# Mutational analysis of a minibinder against a Streptomyces protease

A phenylalanine on a beta strand, with a valine and a leucine nearby, marks the site considered here on the nickel-type superoxide dismutase maturation protease of Streptomyces. The target sequence may represent a single domain of this protein, and the binder is a 65-residue minibinder. All structures and outcomes below are computed predictions, untested by experiment.

Target sequence: MVDQGREPTAMFGVAEVTGLSMVPTLLHRDQLLVHYGVEPRAGDVAVLRHPLQQDLLIVKRLVERRDGGWWVLGDNQDAEVTDSRAFGVVPCELVLGRVRARYRPIVAGRQRSIGVVLSWLVSAVRPVLSDRSVSRRLRAR

Starting binder sequence: DREEIRRNLEYVLREGGEHAPMLLAVAFIAVRRQGIEESPEEKLRRILRLAVALVESRKNMPRVQ

A model of the two together, with the target as the first chain:
Amino acid sequence: MVDQGREPTAMFGVAEVTGLSMVPTLLHRDQLLVHYGVEPRAGDVAVLRHPLQQDLLIVKRLVERRDGGWWVLGDNQDAEVTDSRAFGVVPCELVLGRVRARYRPIVAGRQRSIGVVLSWLVSAVRPVLSDRSVSRRLRAR
Amino acid sequence: DREEIRRNLEYVLREGGEHAPMLLAVAFIAVRRQGIEESPEEKLRRILRLAVALVESRKNMPRVQ
């Protein structure tokens, strides 16, 4: 929505993953840090508006630019096809934001030592990296 | 001032619940990546303002498939 291009603190938000299309990169119920209004690149994981269902938000990897938009694929090769193979190229204006990190809840009942808590914090929040080698593998499909 | 820092930290810890550490960490990373030359206190103030915004964003957190 609003993008000032200079001090974009208000351009971050949180979203929750539902479904399995980005396994193993993102799991069901992962929470995502989304950076809105930035120019995405090939290999990025992005939040998009579904091109055929305007009320639906999806999260996919941007594989390559095609025809003024993006060819996007889910990372999960065992999942049902819910990406550009089913709905085609996604126009650039429907790419809403770049996923920068994910947060994953810790299983309750673990030890309470300082080392376990610190280990939990490190594992719970991880950057979501742009990965051109994943994009290359997905394109070969 | 420092009272804003205290209020915002308390808000994030209270309203962020189990997610407060994650929200603080991502706010720190986001502010650090902006690269603005500023005092440590001003940087901390901006981190906490962003963390509050992220807590508020979670109240209407969209789901993505």

In the starting model, binder helix 2 sets Met22, Val26 and Ala30 against target Tyr103, Leu33 and Phe12, respectively. Helix 3 lies across target Phe12, Gly13 and Val14, and the binder's tail, Met61 to Gln65, makes backbone hydrogen bonds with target residues including Glu16, Thr18 and Leu57. Each mutant is made from and compared with the incumbent, the best design so far.

1. R58L replaces binder Arg58, a helix 3 residue that rests on target Val14 and hydrogen-bonds to target Gln31. Introducing it is predicted to lower binding, and the starting design remains the incumbent. The mutant cannot be placed reliably on the target, so its contacts are unknown. A leucine side chain cannot form hydrogen bonds, which makes loss of the link to Gln31 a plausible cause.

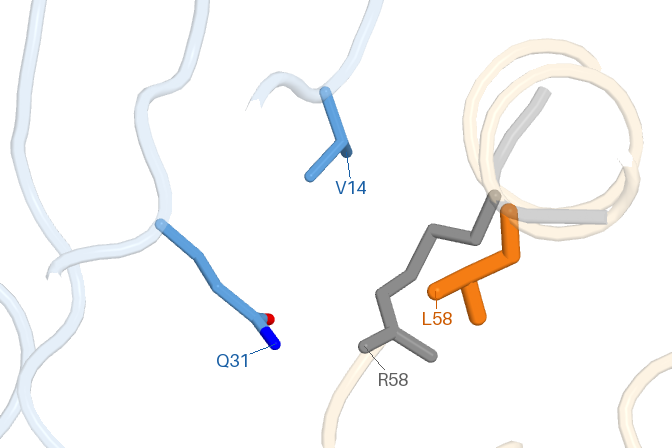
R58L beside target Val14 and Gln31, with the old side chain in gray, the new one in orange and the target residues in blue. Here and below, any dashes link polar atoms that lie close in one sampled model; the discussion ignores those that don't recur across predictions.

2. R33Q alters binder Arg33 in helix 2, which sits close to target Arg98 and Arg100. The mutation is expected to leave the binder better able to bind, and this mutant becomes the incumbent. Gln33 only grazes target Arg100 and Pro127. The gain therefore probably comes from removing repulsion between positive charges, with little owed to new packing.

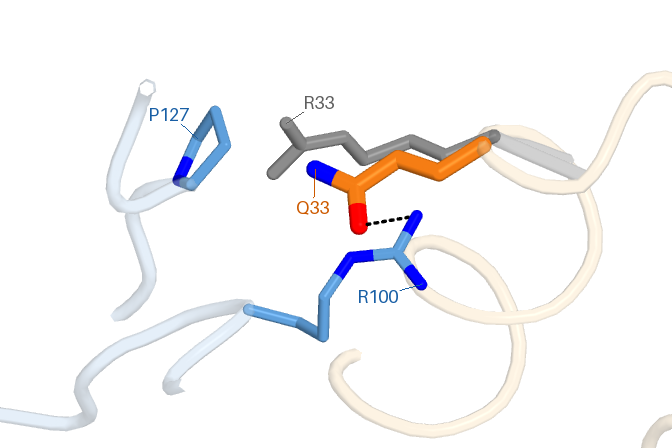
R33Q near target Arg100 and Pro127, with the old binder superimposed on the new pose.

3. L50K changes binder Leu50 in helix 3, which in the incumbent lies against target Phe12. With lysine in place, predicted binding is far weaker, and the mutation is dropped. No dependable bound arrangement emerges. The likely difficulty is that a charged group must give up favorable contacts with water to occupy a position where leucine meets an aromatic ring.

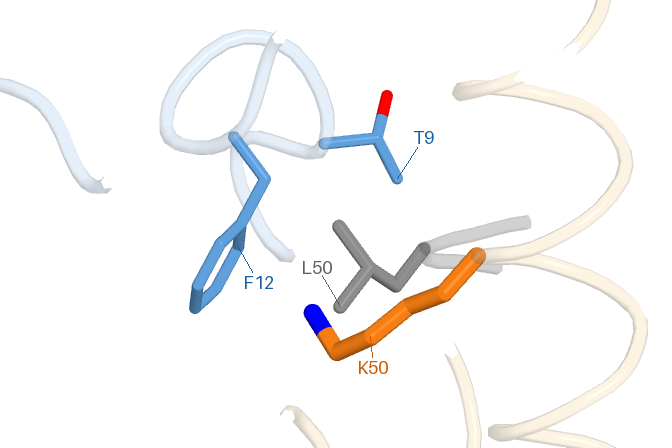
L50K with target Thr9 and Phe12.

4. V64F enlarges binder Val64, a tail residue that nestles among target Val17, Val47, Leu57, Ile58 and Val59 while its backbone pairs with target Glu16 and Thr18. Introducing it is predicted to leave binding much as it is, so valine stays. Phe64 keeps the backbone pairing and most of the packing, exchanging target Val17 for Ala15, and binder Pro21 now meets target Leu121. This hydrophobic patch seems to accept a larger side chain without rewarding it.

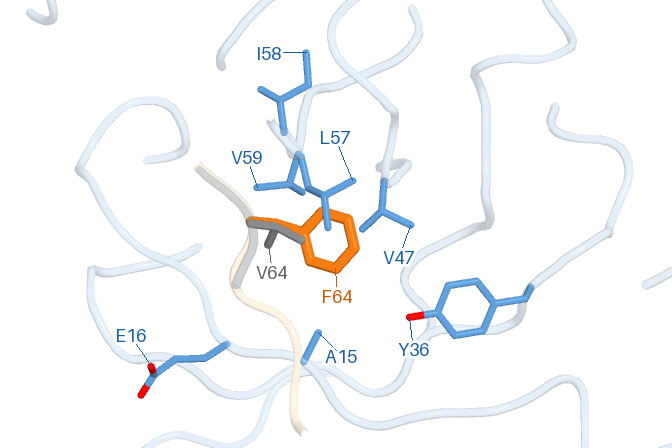
V64F among target Ala15, Glu16, Tyr36, Val47, Leu57, Ile58 and Val59.

5. R49K exchanges one positive residue for another at binder Arg49, which touches target Thr9 from helix 3. The mutant is expected to be about as able to bind as the incumbent, and it is not carried forward. Lys49 has no persistent contact with the target, suggesting that the contact with Thr9 contributes little.

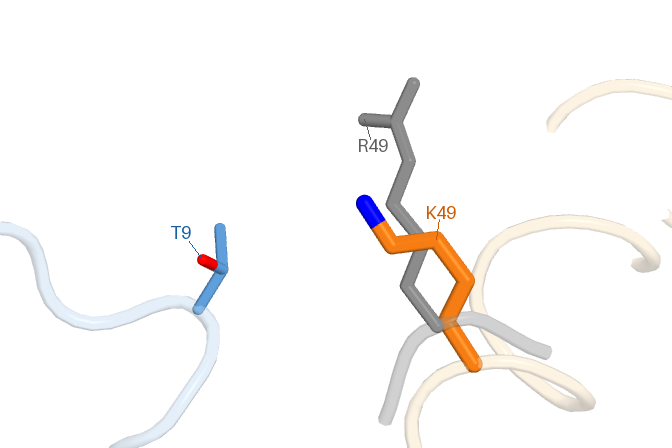
R49K with target Thr9.

6. A30T adds a branched side chain at binder Ala30 in helix 2, which in the incumbent only brushes target Phe12 and Leu33. With threonine in place, computed binding is about the same, and alanine is retained. Thr30 settles against target Leu33. Elsewhere, binder Met22, Val26 and Ile29 gain contacts with target Trp120, Tyr103 and Leu121, respectively, while binder Val26 and Ile29 leave target Val125 and binder Leu54 leaves target Phe12. These gains and losses may simply cancel.

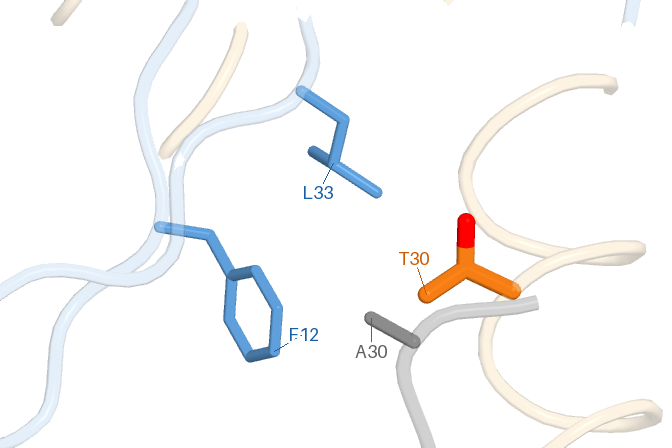
A30T beside target Phe12 and Leu33.

7. R58W, V64F and Q65F put three aromatic residues into helix 3 and the tail. Binder Arg58 contacts target Val14 and Gln31, binder Val64 occupies the patch around target Val47, and binder Gln65 rests on target Leu56 with backbone hydrogen bonds to target Leu57 and Lys60. Introducing all three is predicted to lower binding sharply, and the incumbent stands. The model gives no trustworthy placement for this mutant. Because V64F alone is tolerated, suspicion falls on the other mutations or on their combined bulk. Losing Arg58 fits the result of mutant 1, but its share cannot be separated here.

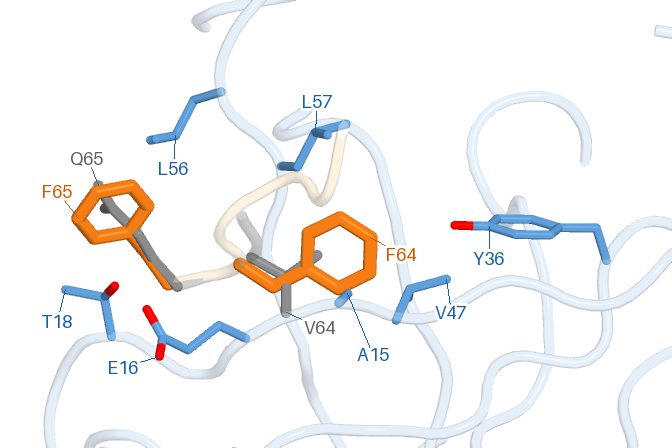
V64F and Q65F with target Ala15, Glu16, Thr18, Tyr36, Val47, Leu56 and Leu57.

8. L24I, V26F and R32A all fall in binder helix 2, where Val26 touches target Leu33 and Val125, and Leu24 and Arg32 make no lasting target contact. The combination is expected to leave the binder far better able to bind, and all three mutations join R33Q in the incumbent. Binder Phe26 spreads across target Val14, Gln31, Leu32, Leu33, Ala101, Arg102, Tyr103 and Val125. Binder Ala25 gains target Val125, binder Ile29 shifts from there to target Ala101, and binder Arg58 leaves target Val14. Ile24 and Ala32 remain out of steady contact, so the likeliest explanation is that the ring covers strand surface that valine cannot reach. This mutant does not isolate that effect, however, and the other mutations could act through the helix itself.

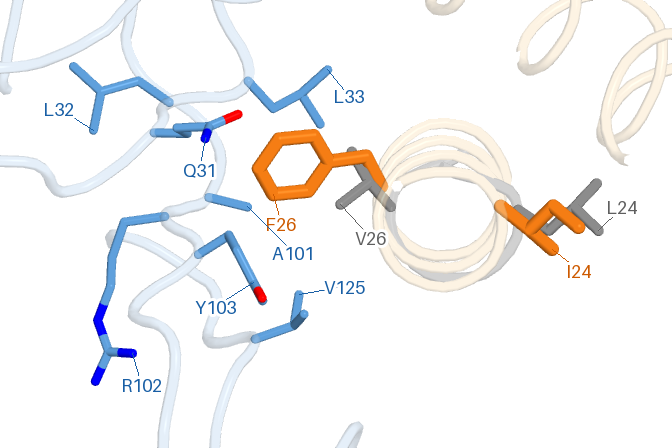
V26F and L24I with target Gln31, Leu32, Leu33, Ala101, Arg102, Tyr103 and Val125.

9. R63K alters binder Arg63 in the tail, which forms a salt bridge with target Glu16 and leans on target Thr18. With lysine in place, modelled binding is about the same as for the incumbent, which is kept. Lys63 preserves both interactions, so either positive side chain appears to serve.

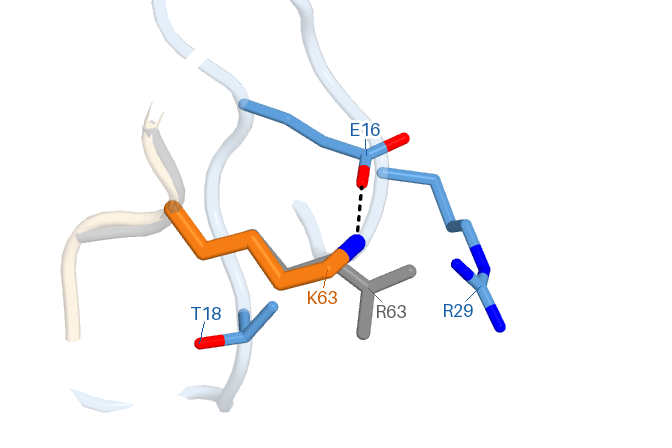
R63K with target Glu16, Thr18 and Arg29.

10. P21I, F26N and Q65I span helix 2 and the tail. Binder Pro21 lightly touches target Trp120 and Leu121, binder Phe26 covers the surface around target Leu33 and Tyr103, and binder Gln65 contacts target Leu56, Leu57 and Lys60. Introducing the set is predicted to lower binding greatly, and it is discarded. Asn26 retains only target Leu33. By contrast, Ile21 meets target Val117 and Leu121, and Ile65 keeps the old contacts and adds a backbone hydrogen bond with target Val59. Among other shifts, binder Arg63 and Val64 lose some of their hold on target Thr18. Loss of the aromatic ring is the leading suspect, although the three effects are confounded.

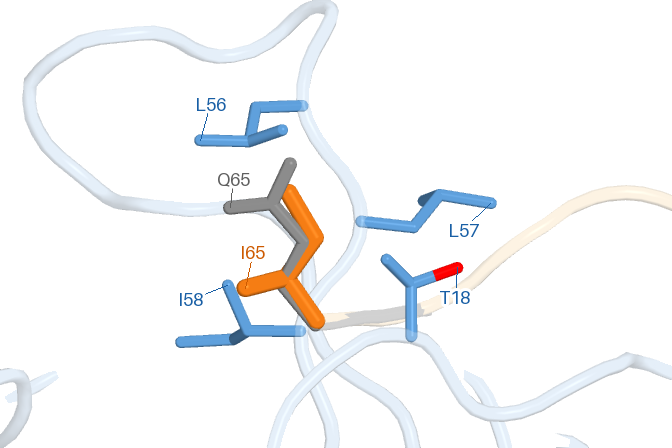
Q65I with target Thr18, Leu56, Leu57 and Ile58.

11. L54Y replaces binder Leu54, which sits in helix 3 against target Phe12, Gly13, Val14 and Leu33. The mutation is expected to leave the binder far less able to bind, so leucine stays. Tyr54 keeps these neighbors except Gly13, but binder Ser57 loses its hydrogen bond to the backbone of target Val14, and binder Ile29 moves from target Ala101 to Leu33. Tyrosine is probably too bulky for this close fit and displaces the helix from the strand.

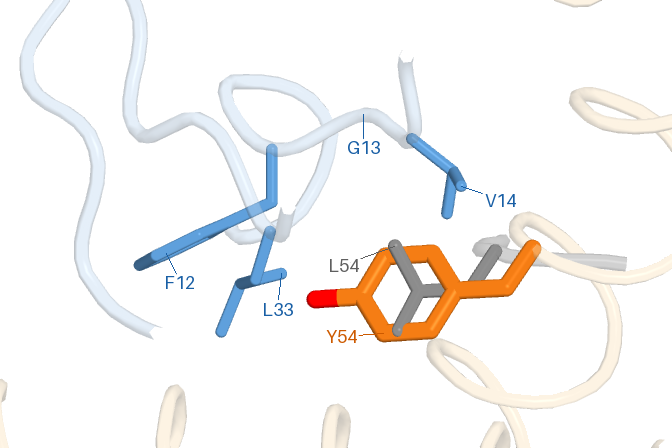
L54Y against target Phe12, Gly13, Val14 and Leu33.

12. A30G, L48A and P62K affect helix 2, helix 3 and the tail, respectively. Binder Ala30 touches target Phe12, binder Leu48 has no stable target contact, and binder Pro62 rests on target Ala15 while pairing with the backbone of target Glu16. With all three in place, predicted binding is about the same, and none is kept. Gly30 only skims target Phe12 and Leu33, while Lys62 maintains the backbone bond and lies against target Leu57. Smaller changes include a hydrogen bond from binder Gln33 to target Arg100 and lost packing between binder Val64 and target Ile58. None of the replaced side chains seems essential, though opposing effects could be hidden.

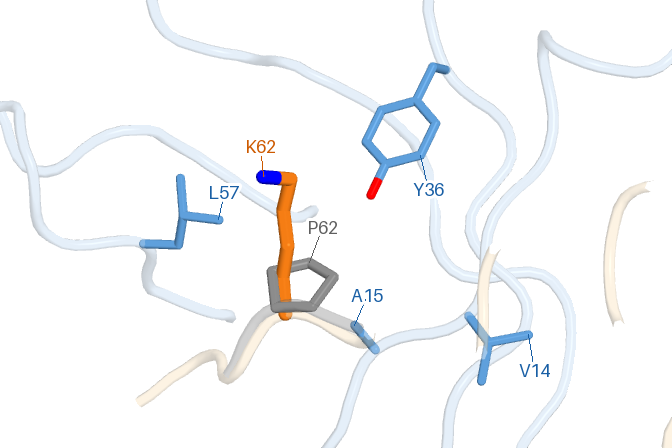
P62K, from the triple mutant, with target Val14, Ala15, Tyr36 and Leu57.

13. P62D places a negative charge at binder Pro62, the tail residue beside target Ala15 and Glu16. Introducing it is predicted to leave binding essentially intact, and the incumbent is unchanged. Asp62 keeps the backbone bond with Glu16 and contacts target Leu57, while binder Arg58 regains target Val14. The backbone seems to matter more here than the side chain.

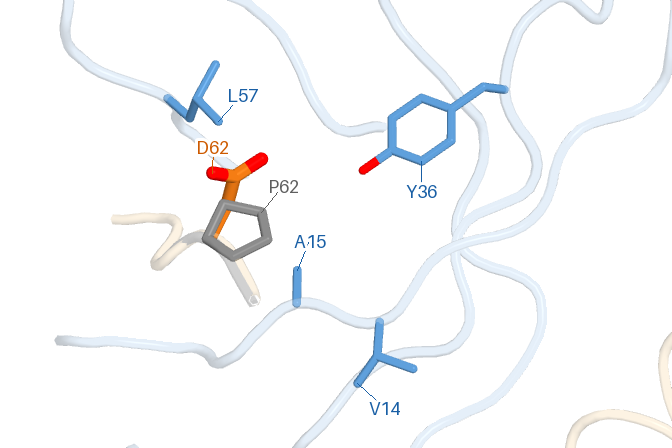
P62D with target Val14, Ala15, Tyr36 and Leu57.

14. F26S puts a small polar residue in place of binder Phe26, whose ring reaches from helix 2 to the target strands bearing Val14, Leu33, Tyr103 and Val125. The mutant is expected to be far less able to bind, and phenylalanine is retained. Ser26 makes only glancing contact with target Leu33 and Val125, and binder Ile29 slips from target Ala101 back to Val125. This single mutation isolates position 26 and supports the inference that broad hydrophobic packing there largely explains mutants 8 and 10.

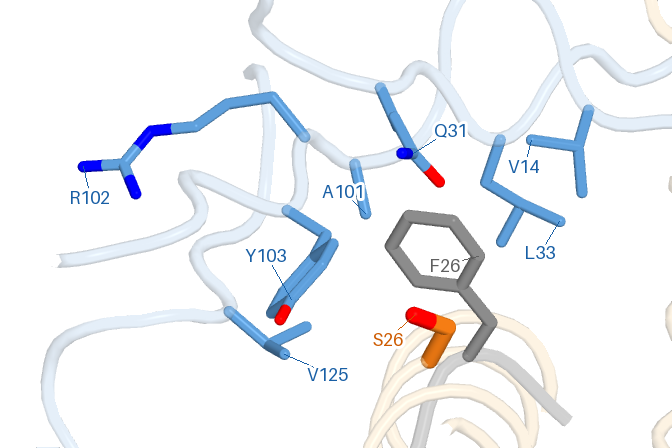
F26S with target Val14, Gln31, Leu33, Ala101, Arg102, Tyr103 and Val125.

15. Q34M changes binder Gln34 in helix 2, which scarcely reaches target Pro8 and Phe12. With methionine in place, computed binding is about the same, so glutamine stays. Met34 packs more fully against both target residues, and the contacts do not explain why this brings no benefit.

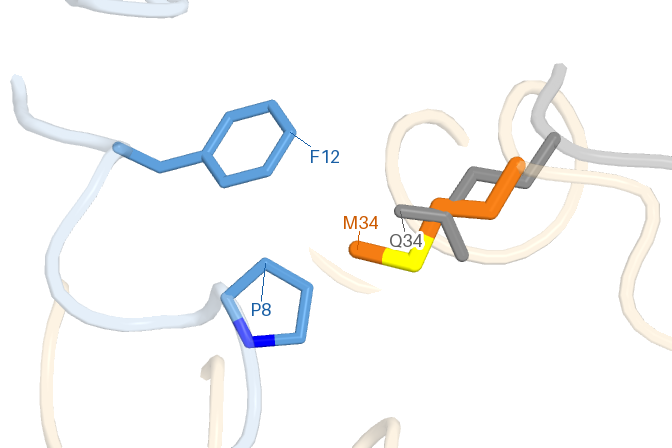
Q34M beside target Pro8 and Phe12.

16. P62K, now on its own, replaces the binder's tail proline that rests on target Ala15 and pairs with target Glu16. Introducing it is predicted to leave binding about level with the incumbent, and it is not adopted. Lys62 again holds the backbone bond and touches target Leu57. Proline, aspartate and lysine thus fare alike, as would be expected if this position works mainly through its backbone.

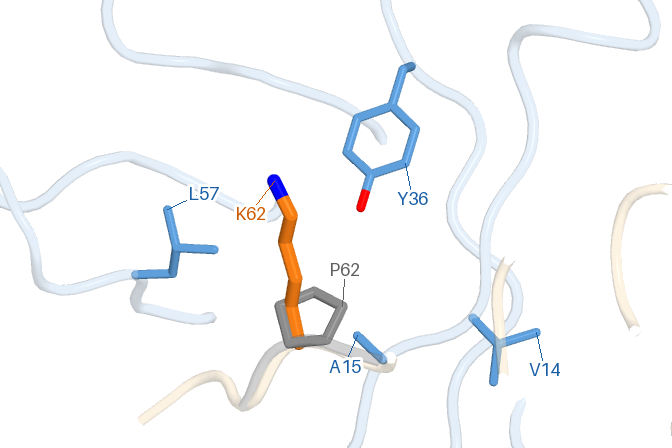
P62K alone, with target Val14, Ala15, Tyr36 and Leu57.

The best design overall is mutant 8, which carries L24I, V26F, R32A and R33Q. It is predicted to bind far better than the starting design, and its interface is modelled with confidence.

Final binder sequence: DREEIRRNLEYVLREGGEHAPMLIAFAFIAVAQQGIEESPEEKLRRILRLAVALVESRKNMPRVQ

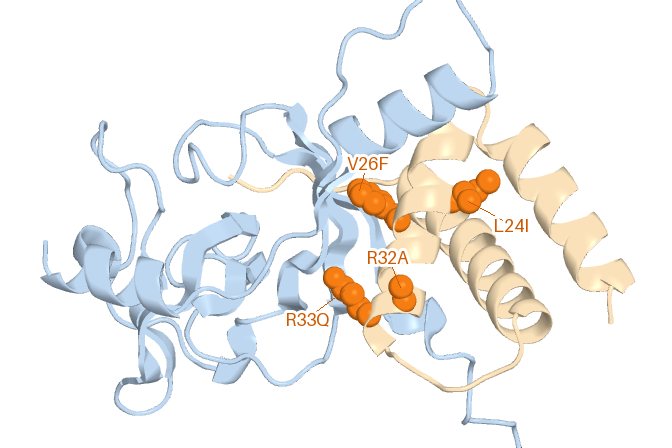
The whole final complex, with the target in pale blue, the binder in pale orange and the side chains that differ from the start as orange spheres.

Against this target, the predictions favor a large hydrophobic ring at binder position 26, where phenylalanine covers the strands around target Leu33 and Tyr103. They favor leucine at binder positions 50 and 54, against target Phe12, and neutral glutamine over arginine at binder position 33, near target Arg98 and Arg100. The preferred design also keeps hydrogen bonds from binder Ser57 to the backbone of target Val14 and from binder Arg58 to target Gln31.

The binder's tail pairs with the target through its backbone and allows more choice: proline or either charge at 62, arginine or lysine at 63 opposite target Glu16, and valine or phenylalanine at 64. The changes to avoid in the binder, by these predictions, are a small polar residue at 26, lysine at 50, the bulk of tyrosine at 54, leucine at 58, and aromatic residues at 58, 64 and 65 together.